# Nanobody mutants against a DUF1905 domain

The target is a DUF1905 domain-containing protein from *Agreia bicolorata*.

Target sequence: MKPVIFDAQLYSLPSTNAWVFVSLPLDASDEIRERTSVPRPGFGSVYVTATIGSTTWTTSIFPESGGGPYVLPVKKTVRSAEGIAVGDTATVTVEIDLSRY

Starting nanobody (both chains are numbered sequentially): QVQLQESGGGLVQAGGSLRLSCAASGRVDDIQIMGWYRQAPGKERELVATIFFLLRTKYADSVRGRFTIARDNAKNTVYLQMNSLNPEDTAVYYCNAKQHVGRGLEPVSYWGQGTQVTVSS

This is the structural model for those sequences.
């Protein structure tokens, strides 16, 4: 799958306390969902390599219920390194090795 | 670089209850899954329950309806409420946390040292 490049606003969810996210575009989310549909252990996670600015890290993206966008956690070390916070917009690159699914 | 500290184990009579706690410390960013495993003497370690940071849960069939896992994301702490205990629940209970670190694709598992739960008949 080609890298997904998008702008997104950082947000938090009340139920997650201190966790910060961006949402992937819906069209990219639909393609990821289709191409990773093989049943597997876990909570529907997909391993990704993410990049914001000069910081690249690995994590998992997770589907929202009901076929919505995948969400990408943006951990504190990344936010600190890039000087970004909840409410800011960042350009995000997400890369997935689909051969793993 | 994550340390897990379990507490709450002990001796309890059949039908009783215990609540296990496990606190993660150190570099605790991006711990997406926490959970409890157990190992009885002569048996392999088995999953008891896991909880995602979005609070979705999974349970082993043998504990479903009796055990409840809960998670406090602010404290990086997971709890296991164990009700209606029976002697077959006797085991060492281990906390587990799965954290994404560095550039490795798969998360790293961290394990606590375990806490003994003994259920007498």
């Amino acid at each position: 799958m080609k890298p997904v490049i998008f702008d997104a606003q950082l947000y938090s969810l009340p139920s997650t306390n201190a966790w910060v996210f961006v949402s992937l575009p819906l069209d990219a989310s639909d393609e990821i969902r289709e191409r990773t549909s093989v049943p597997r252990p876990g909570f529907g996670s997909v391993y990704v390599t993410a990049t914001i600015g000069s910081t690249t890290w690995t994590t998992s993206i997770f589907p929202e219920s009901g076929g919505g966008p995948y969400v990408l956690p943006v951990k504190k070390t990344v936010r600190s390194a890039e000087g970004i916070a909840v409410g800011d917009t960042a350009t995000v690159t997400v890369e997935i090795d689909l051969s793993r699914y | 670089q994550v340390q897990l500290q379990e507490s709450g184990g002990g001796l309890v009579q059949a039908g009783g209850s215990l609540r296990l706690s496990c606190a993660a410390s150190g570099r605790v960013d991006d711990i997406q899954i926490m959970g409890w495993y157990r190992q009885a003497p002569g048996k392999e370690r088995e999953l008891v329950a896991t909880i995602f940071f979005l609070l979705r849960t999974k349970y082993a069939d043998s504990v479903r309806g009796r055990f409840t896992i809960a998670r406090d994301n602010a404290k990086n702490t997971v709890y296991l409420q164990m009700n209606s205990l029976n002697p077959e629940d006797t085991a060492v209970y281990y906390c587990n946390a799965k954290q994404h670190v560095g550039r490795g694709l798969e998360p790293v598992s961290y394990w606590g040292q375990g806490t003994q739960v003994t259920v007498s008949s």

All structures and changes in binding here come from computation, not measurement.

## CDR1 and CDR2 at the aromatic patch

The first mutant is Q32→E/F52→N/F53→P. In CDR1, Q32 touches target W19 and F62 and hydrogen-bonds to T59. In CDR2, F52 lies against target F43 and F62, and F53 against W19, F21, F62 and P73. Predicted affinity rises sharply, and all three swaps are kept. E32 adds a hydrogen bond to target S60, the smaller N52 and P53 retain most of the aromatic contacts, and binder D30 gains a salt bridge to target K75. Less bulk may let the loops settle better, but no single swap can be credited.

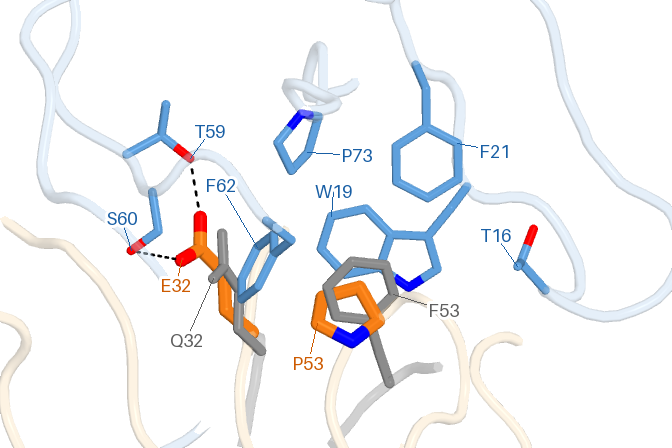
Q32→E and F53→P near target W19, F21, T59, S60 and F62, with old side chains gray, new ones orange and target residues blue. The close-ups each come from a single predicted structure, whose polar contacts are dashed; the text follows the consensus of the predictions, so the two can differ.

E32→M/L105→M replaces that hydrogen-bonding glutamate and a CDR3 leucine resting on target Y47, V48, T58 and R100. Predicted affinity holds about level, and the best design so far stands. M32 trades the hydrogen bonds for contact with target W19 and still touches F62, while M105 reaches only R100. Nonpolar contact may make up for the lost bonds.

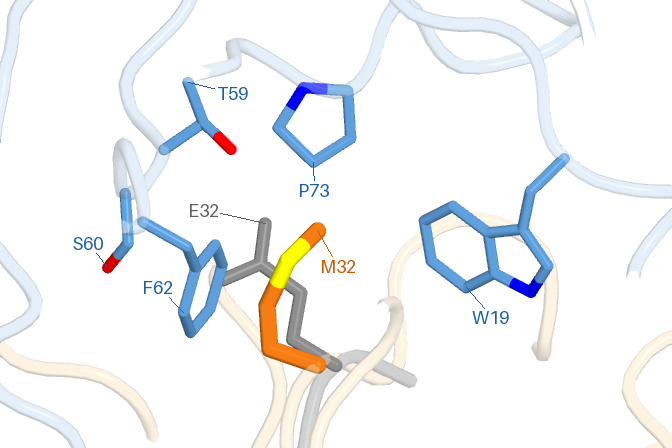
E32→M beside target W19, T59, S60 and F62.

## CDR3 along the target strands

In R103→S/G104→R, the old arginine only grazes target T58, and the glycine bonds to T58 through its backbone. This mutant is more likely to bind, by the model, and becomes the best design so far. Both positions keep much the same contacts, while binder H100 gains a hydrogen bond to the backbone of target S60. Replacing a flexible glycine may steady the loop, though the swaps are not separated.

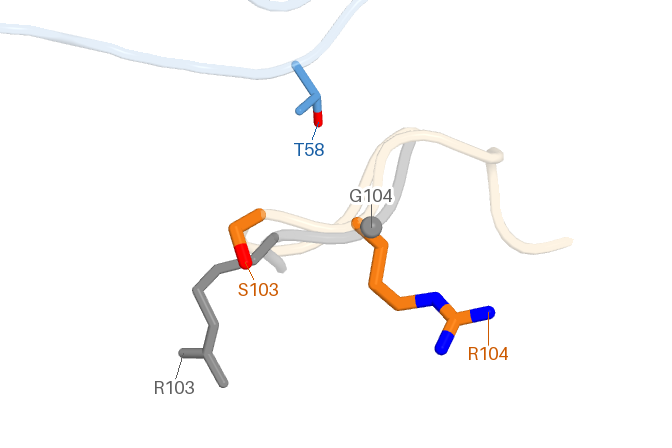
R103→S and G104→R next to target T58.

Next, P107→R replaces a proline lying against target Y47. Predicted affinity rises, and the swap is carried forward. R107 keeps the Y47 contact and hydrogen-bonds to target S45 and S60. Its long side chain probably helps by reaching polar partners that proline cannot.

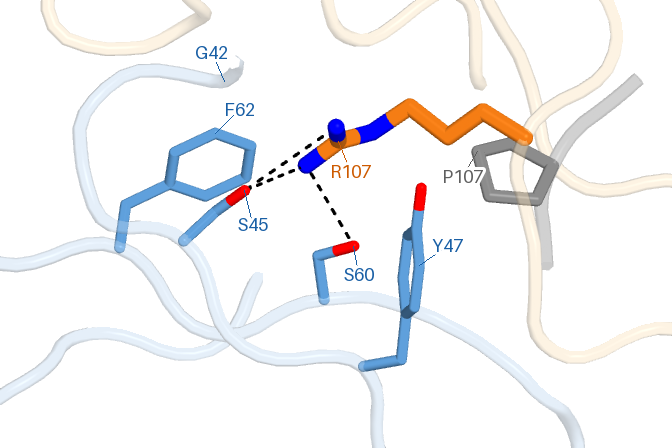
P107→R among target S45, Y47, S60 and F62.

I51→G/L105→I changes a CDR2 residue that just brushes target F43, along with the leucine on target Y47, V48, T58 and R100. Predicted affinity falls, and the pair is dropped. I105 touches the same residues, but binder I33 loses target G42 and framework N73 stops resting against target W19. Glycine at 51 may weaken the internal support for CDR2.

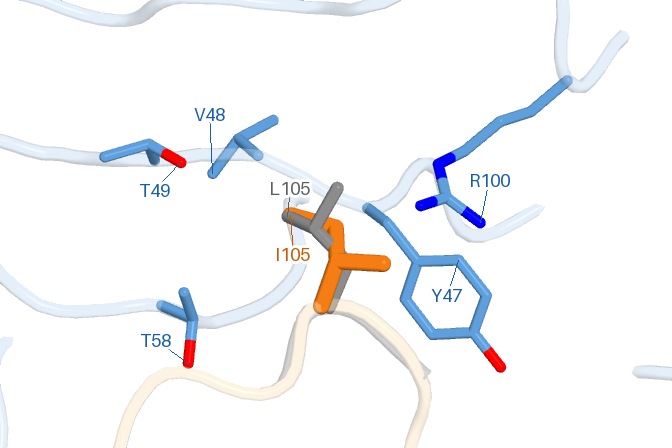
L105→I beside target Y47, V48, T58 and R100.

Binder H100 sits against target Y47, T58 and T59, with hydrogen bonds to the S60 side chain and the backbones of T59 and S60. With H100→T, the design is much less likely to bind, by the model, so histidine stays. Threonine still bonds to S60 but loses the backbone bonds, and binder R104 lets go of target T58. The shorter side chain seems unable to anchor CDR3 to this strand.

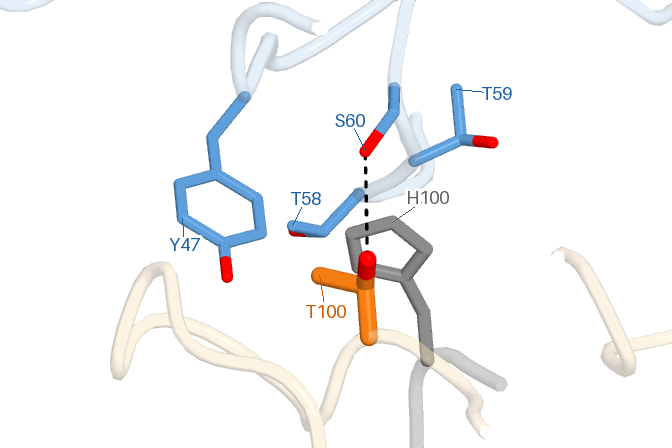
H100→T against target Y47, T58, T59 and S60.

## The aromatic patch and its rim

P53→Y/E106→F removes the proline on target W19, F21 and F62, and a CDR3 glutamate that touches target Y47 and forms a salt bridge with R100. Predicted affinity drops steeply, and neither swap is kept. Neither new ring finds a lasting contact. Losing the proline's fit, the charge pair or both could be responsible.

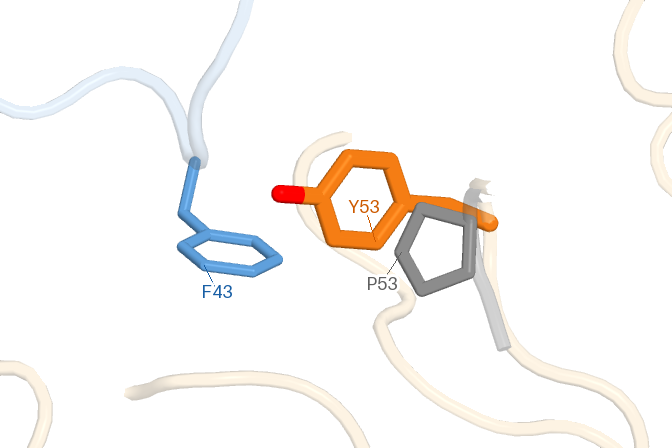
P53→Y with target F43, the old binder overlaid on the new pose.

L54→F enlarges a CDR2 leucine touching target F21 and V71. The result is a large fall in predicted affinity, and leucine stays. F54 also reaches target T16 and F62, but binder N52 loses target F62 and P53 loses F21. The ring probably gains its contacts by displacing its neighbors.

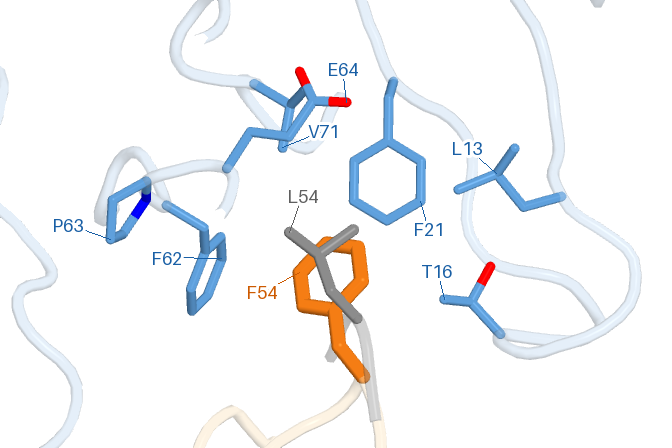
L54→F among target T16, F21, F62 and V71.

In CDR1, I33 rests on target G42 and F43. The I33→L mutant is far less likely to bind, by the model, and is set aside. L33 keeps only F43, and binder E32 loses its bonds to target T59 and the S60 backbone, though new bonds appear too. The side chains are isomers, so isoleucine's branching near the backbone may be what positions this loop.

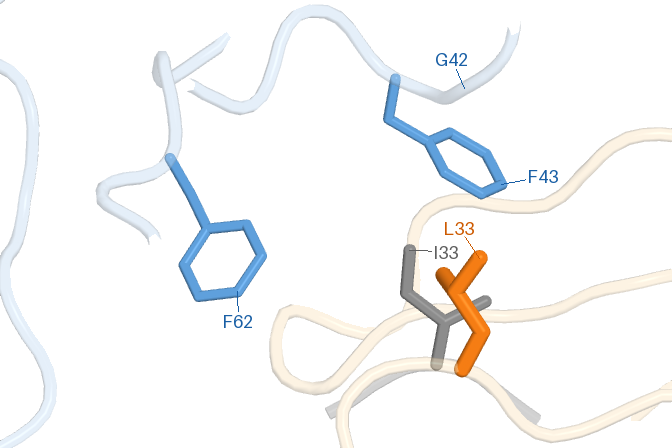
I33→L near target G42, F43 and F62.

D29→S/L54→F/R56→W combines the leucine swap at target F21 and V71 with two others. Binder D29 lightly touches target W19 and K75 to T77, and R56 lies along target F43. Predicted affinity falls a long way, and the mutant is discarded. S29 only grazes W19, F54 keeps F21 and V71, and W56 adds target P63. L54→F is costly alone, so the other swaps cannot be judged beyond failing to rescue it.

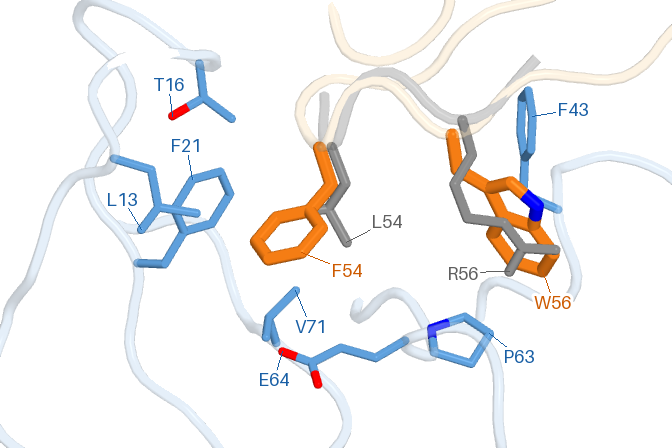
L54→F and R56→W near target F21, F43, P63 and V71.

L55→S shortens a CDR2 residue touching target S15 and T16. Predicted affinity is essentially unchanged, and the swap is not adopted. Serine hydrogen-bonds to the backbone of S15, so this polar rim appears to accept either kind of contact.

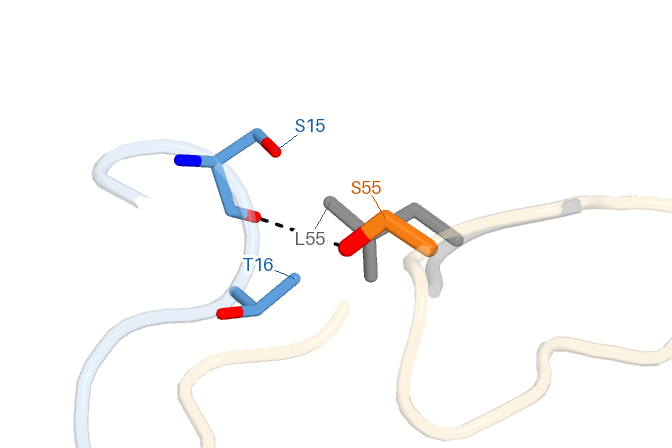
L55→S beside target S15 and T16.

## CDR3 near Y47, and the CDR2 contacts

L105→F/R107→G alters the leucine on target Y47, V48, T58 and R100, and the arginine that touches Y47 and bonds to S45 and S60. By the model, binding becomes much less likely, and both swaps are dropped. F105 just skims R100, and G107 has no stable contact. New backbone bonds elsewhere in CDR3 apparently cannot replace the lost side-chain contacts.

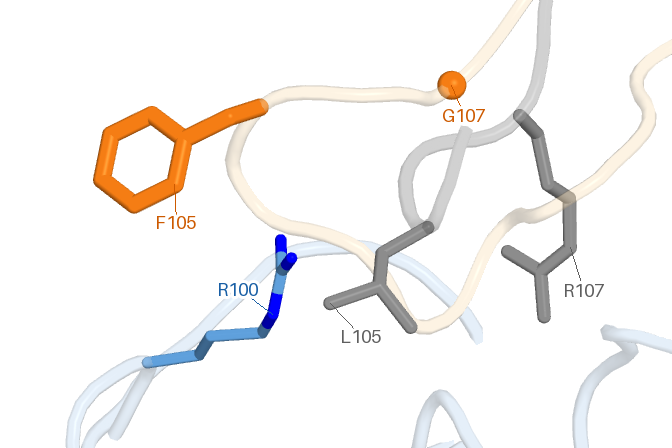
L105→F and R107→G with target R100, the old binder overlaid on the new pose.

L105→Y puts a ring into the same leucine site on its own. Predicted affinity falls sharply, so it is not kept. Tyrosine retains the leucine's partners and adds hydrogen bonds to target T49 and R100. However, binder H100 and R104 lose contacts with target T58, and E106 loses Y47. The ring likely pushes the surrounding loop out of place.

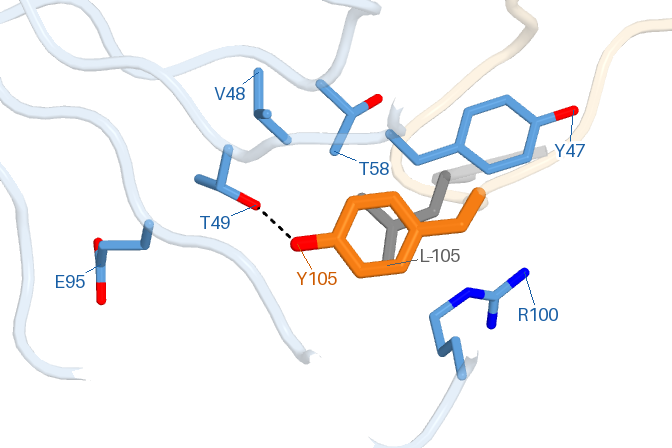
L105→Y among target Y47, V48, T49, T58 and R100.

N52→W/E106→W replaces the asparagine on target F43 and F62 and the glutamate at target Y47 and R100. This mutant is far less likely to bind, by the model, and is dropped. W52 trades F62 for G42, binder E32 also loses F62, and W106 makes only glancing contacts, with no salt bridge. Crowding at 52 and the missing charge are both plausible causes.

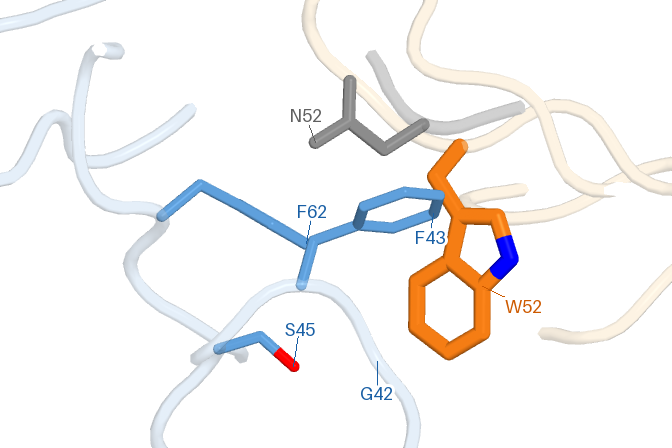
N52→W near target G42, F43, S45 and F62.

In L54→G/R104→K, the leucine touches target F21 and V71, and the arginine's backbone bonds to target T58. Predicted affinity suffers a large drop, and neither swap stays. K104 preserves the backbone bond, whereas G54 merely brushes target T16 and F21. The vacated hydrophobic site is the likelier cause, though it is not isolated.

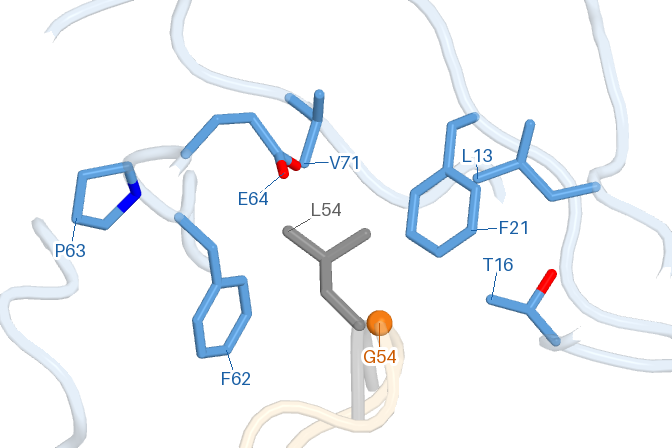
L54→G near target T16, F21 and V71.

L105→I now appears alone at the leucine's site on target Y47, V48, T58 and R100. Predicted affinity stays about the same, and leucine is retained. Isoleucine keeps every partner except T58, which suggests that I51→G accounts for the earlier pair's loss.

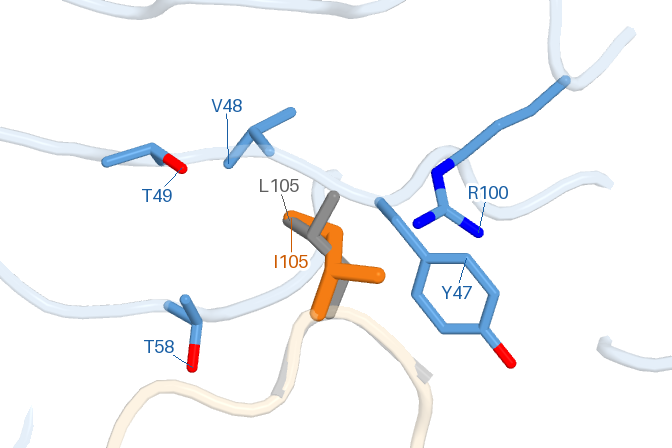
L105→I beside target Y47, V48, T58 and R100.

L105→Q makes the same site polar. Predicted affinity falls, and the swap is left out. Glutamine still touches target Y47 and hydrogen-bonds to T49 and, through its backbone, R100, but it loses V48 and T58. Those bonds probably do not repay the cost of stripping water from a polar side chain.

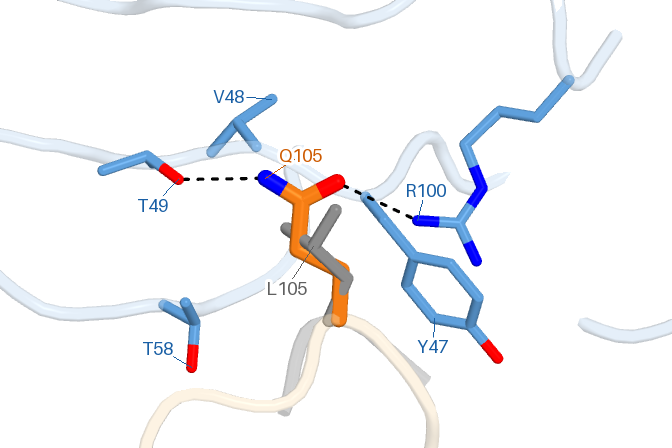
L105→Q among target Y47, V48, T49, T58 and R100.

## The whole interface

The best design overall carries Q32→E/F52→N/F53→P/R103→S/G104→R/P107→R. It has a confidently modelled interface and far higher predicted affinity than the start.

Final nanobody: QVQLQESGGGLVQAGGSLRLSCAASGRVDDIEIMGWYRQAPGKERELVATINPLLRTKYADSVRGRFTIARDNAKNTVYLQMNSLNPEDTAVYYCNAKQHVGSRLERVSYWGQGTQVTVSS

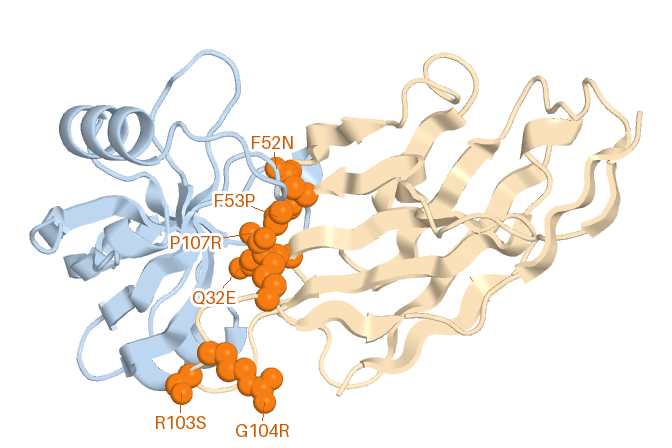
The final complex, with the target pale blue, the binder pale orange and side chains that differ from the start as orange spheres.

Over target W19, F21, F43, F62 and V71, the predictions favor compact binder side chains: isoleucine at 33, leucine at 54, and N52 and P53 as introduced together with E32. Binder position 55, on the rim, accepts leucine or serine.

Along target S45, Y47 and T58 to S60, they favor hydrogen bonds from binder H100, R107 and the CDR3 backbone, with a medium-sized aliphatic residue at 105. Binder D30 and E106 pair with target K75 and R100, although neither salt bridge is tested alone.

The predictions argue against aromatic rings at binder 54 and 105, glutamine at 105, threonine at 100, leucine at 33, and probably glycine at 51 or 54. An added contact appears to be of little use here when it costs neighboring residues theirs.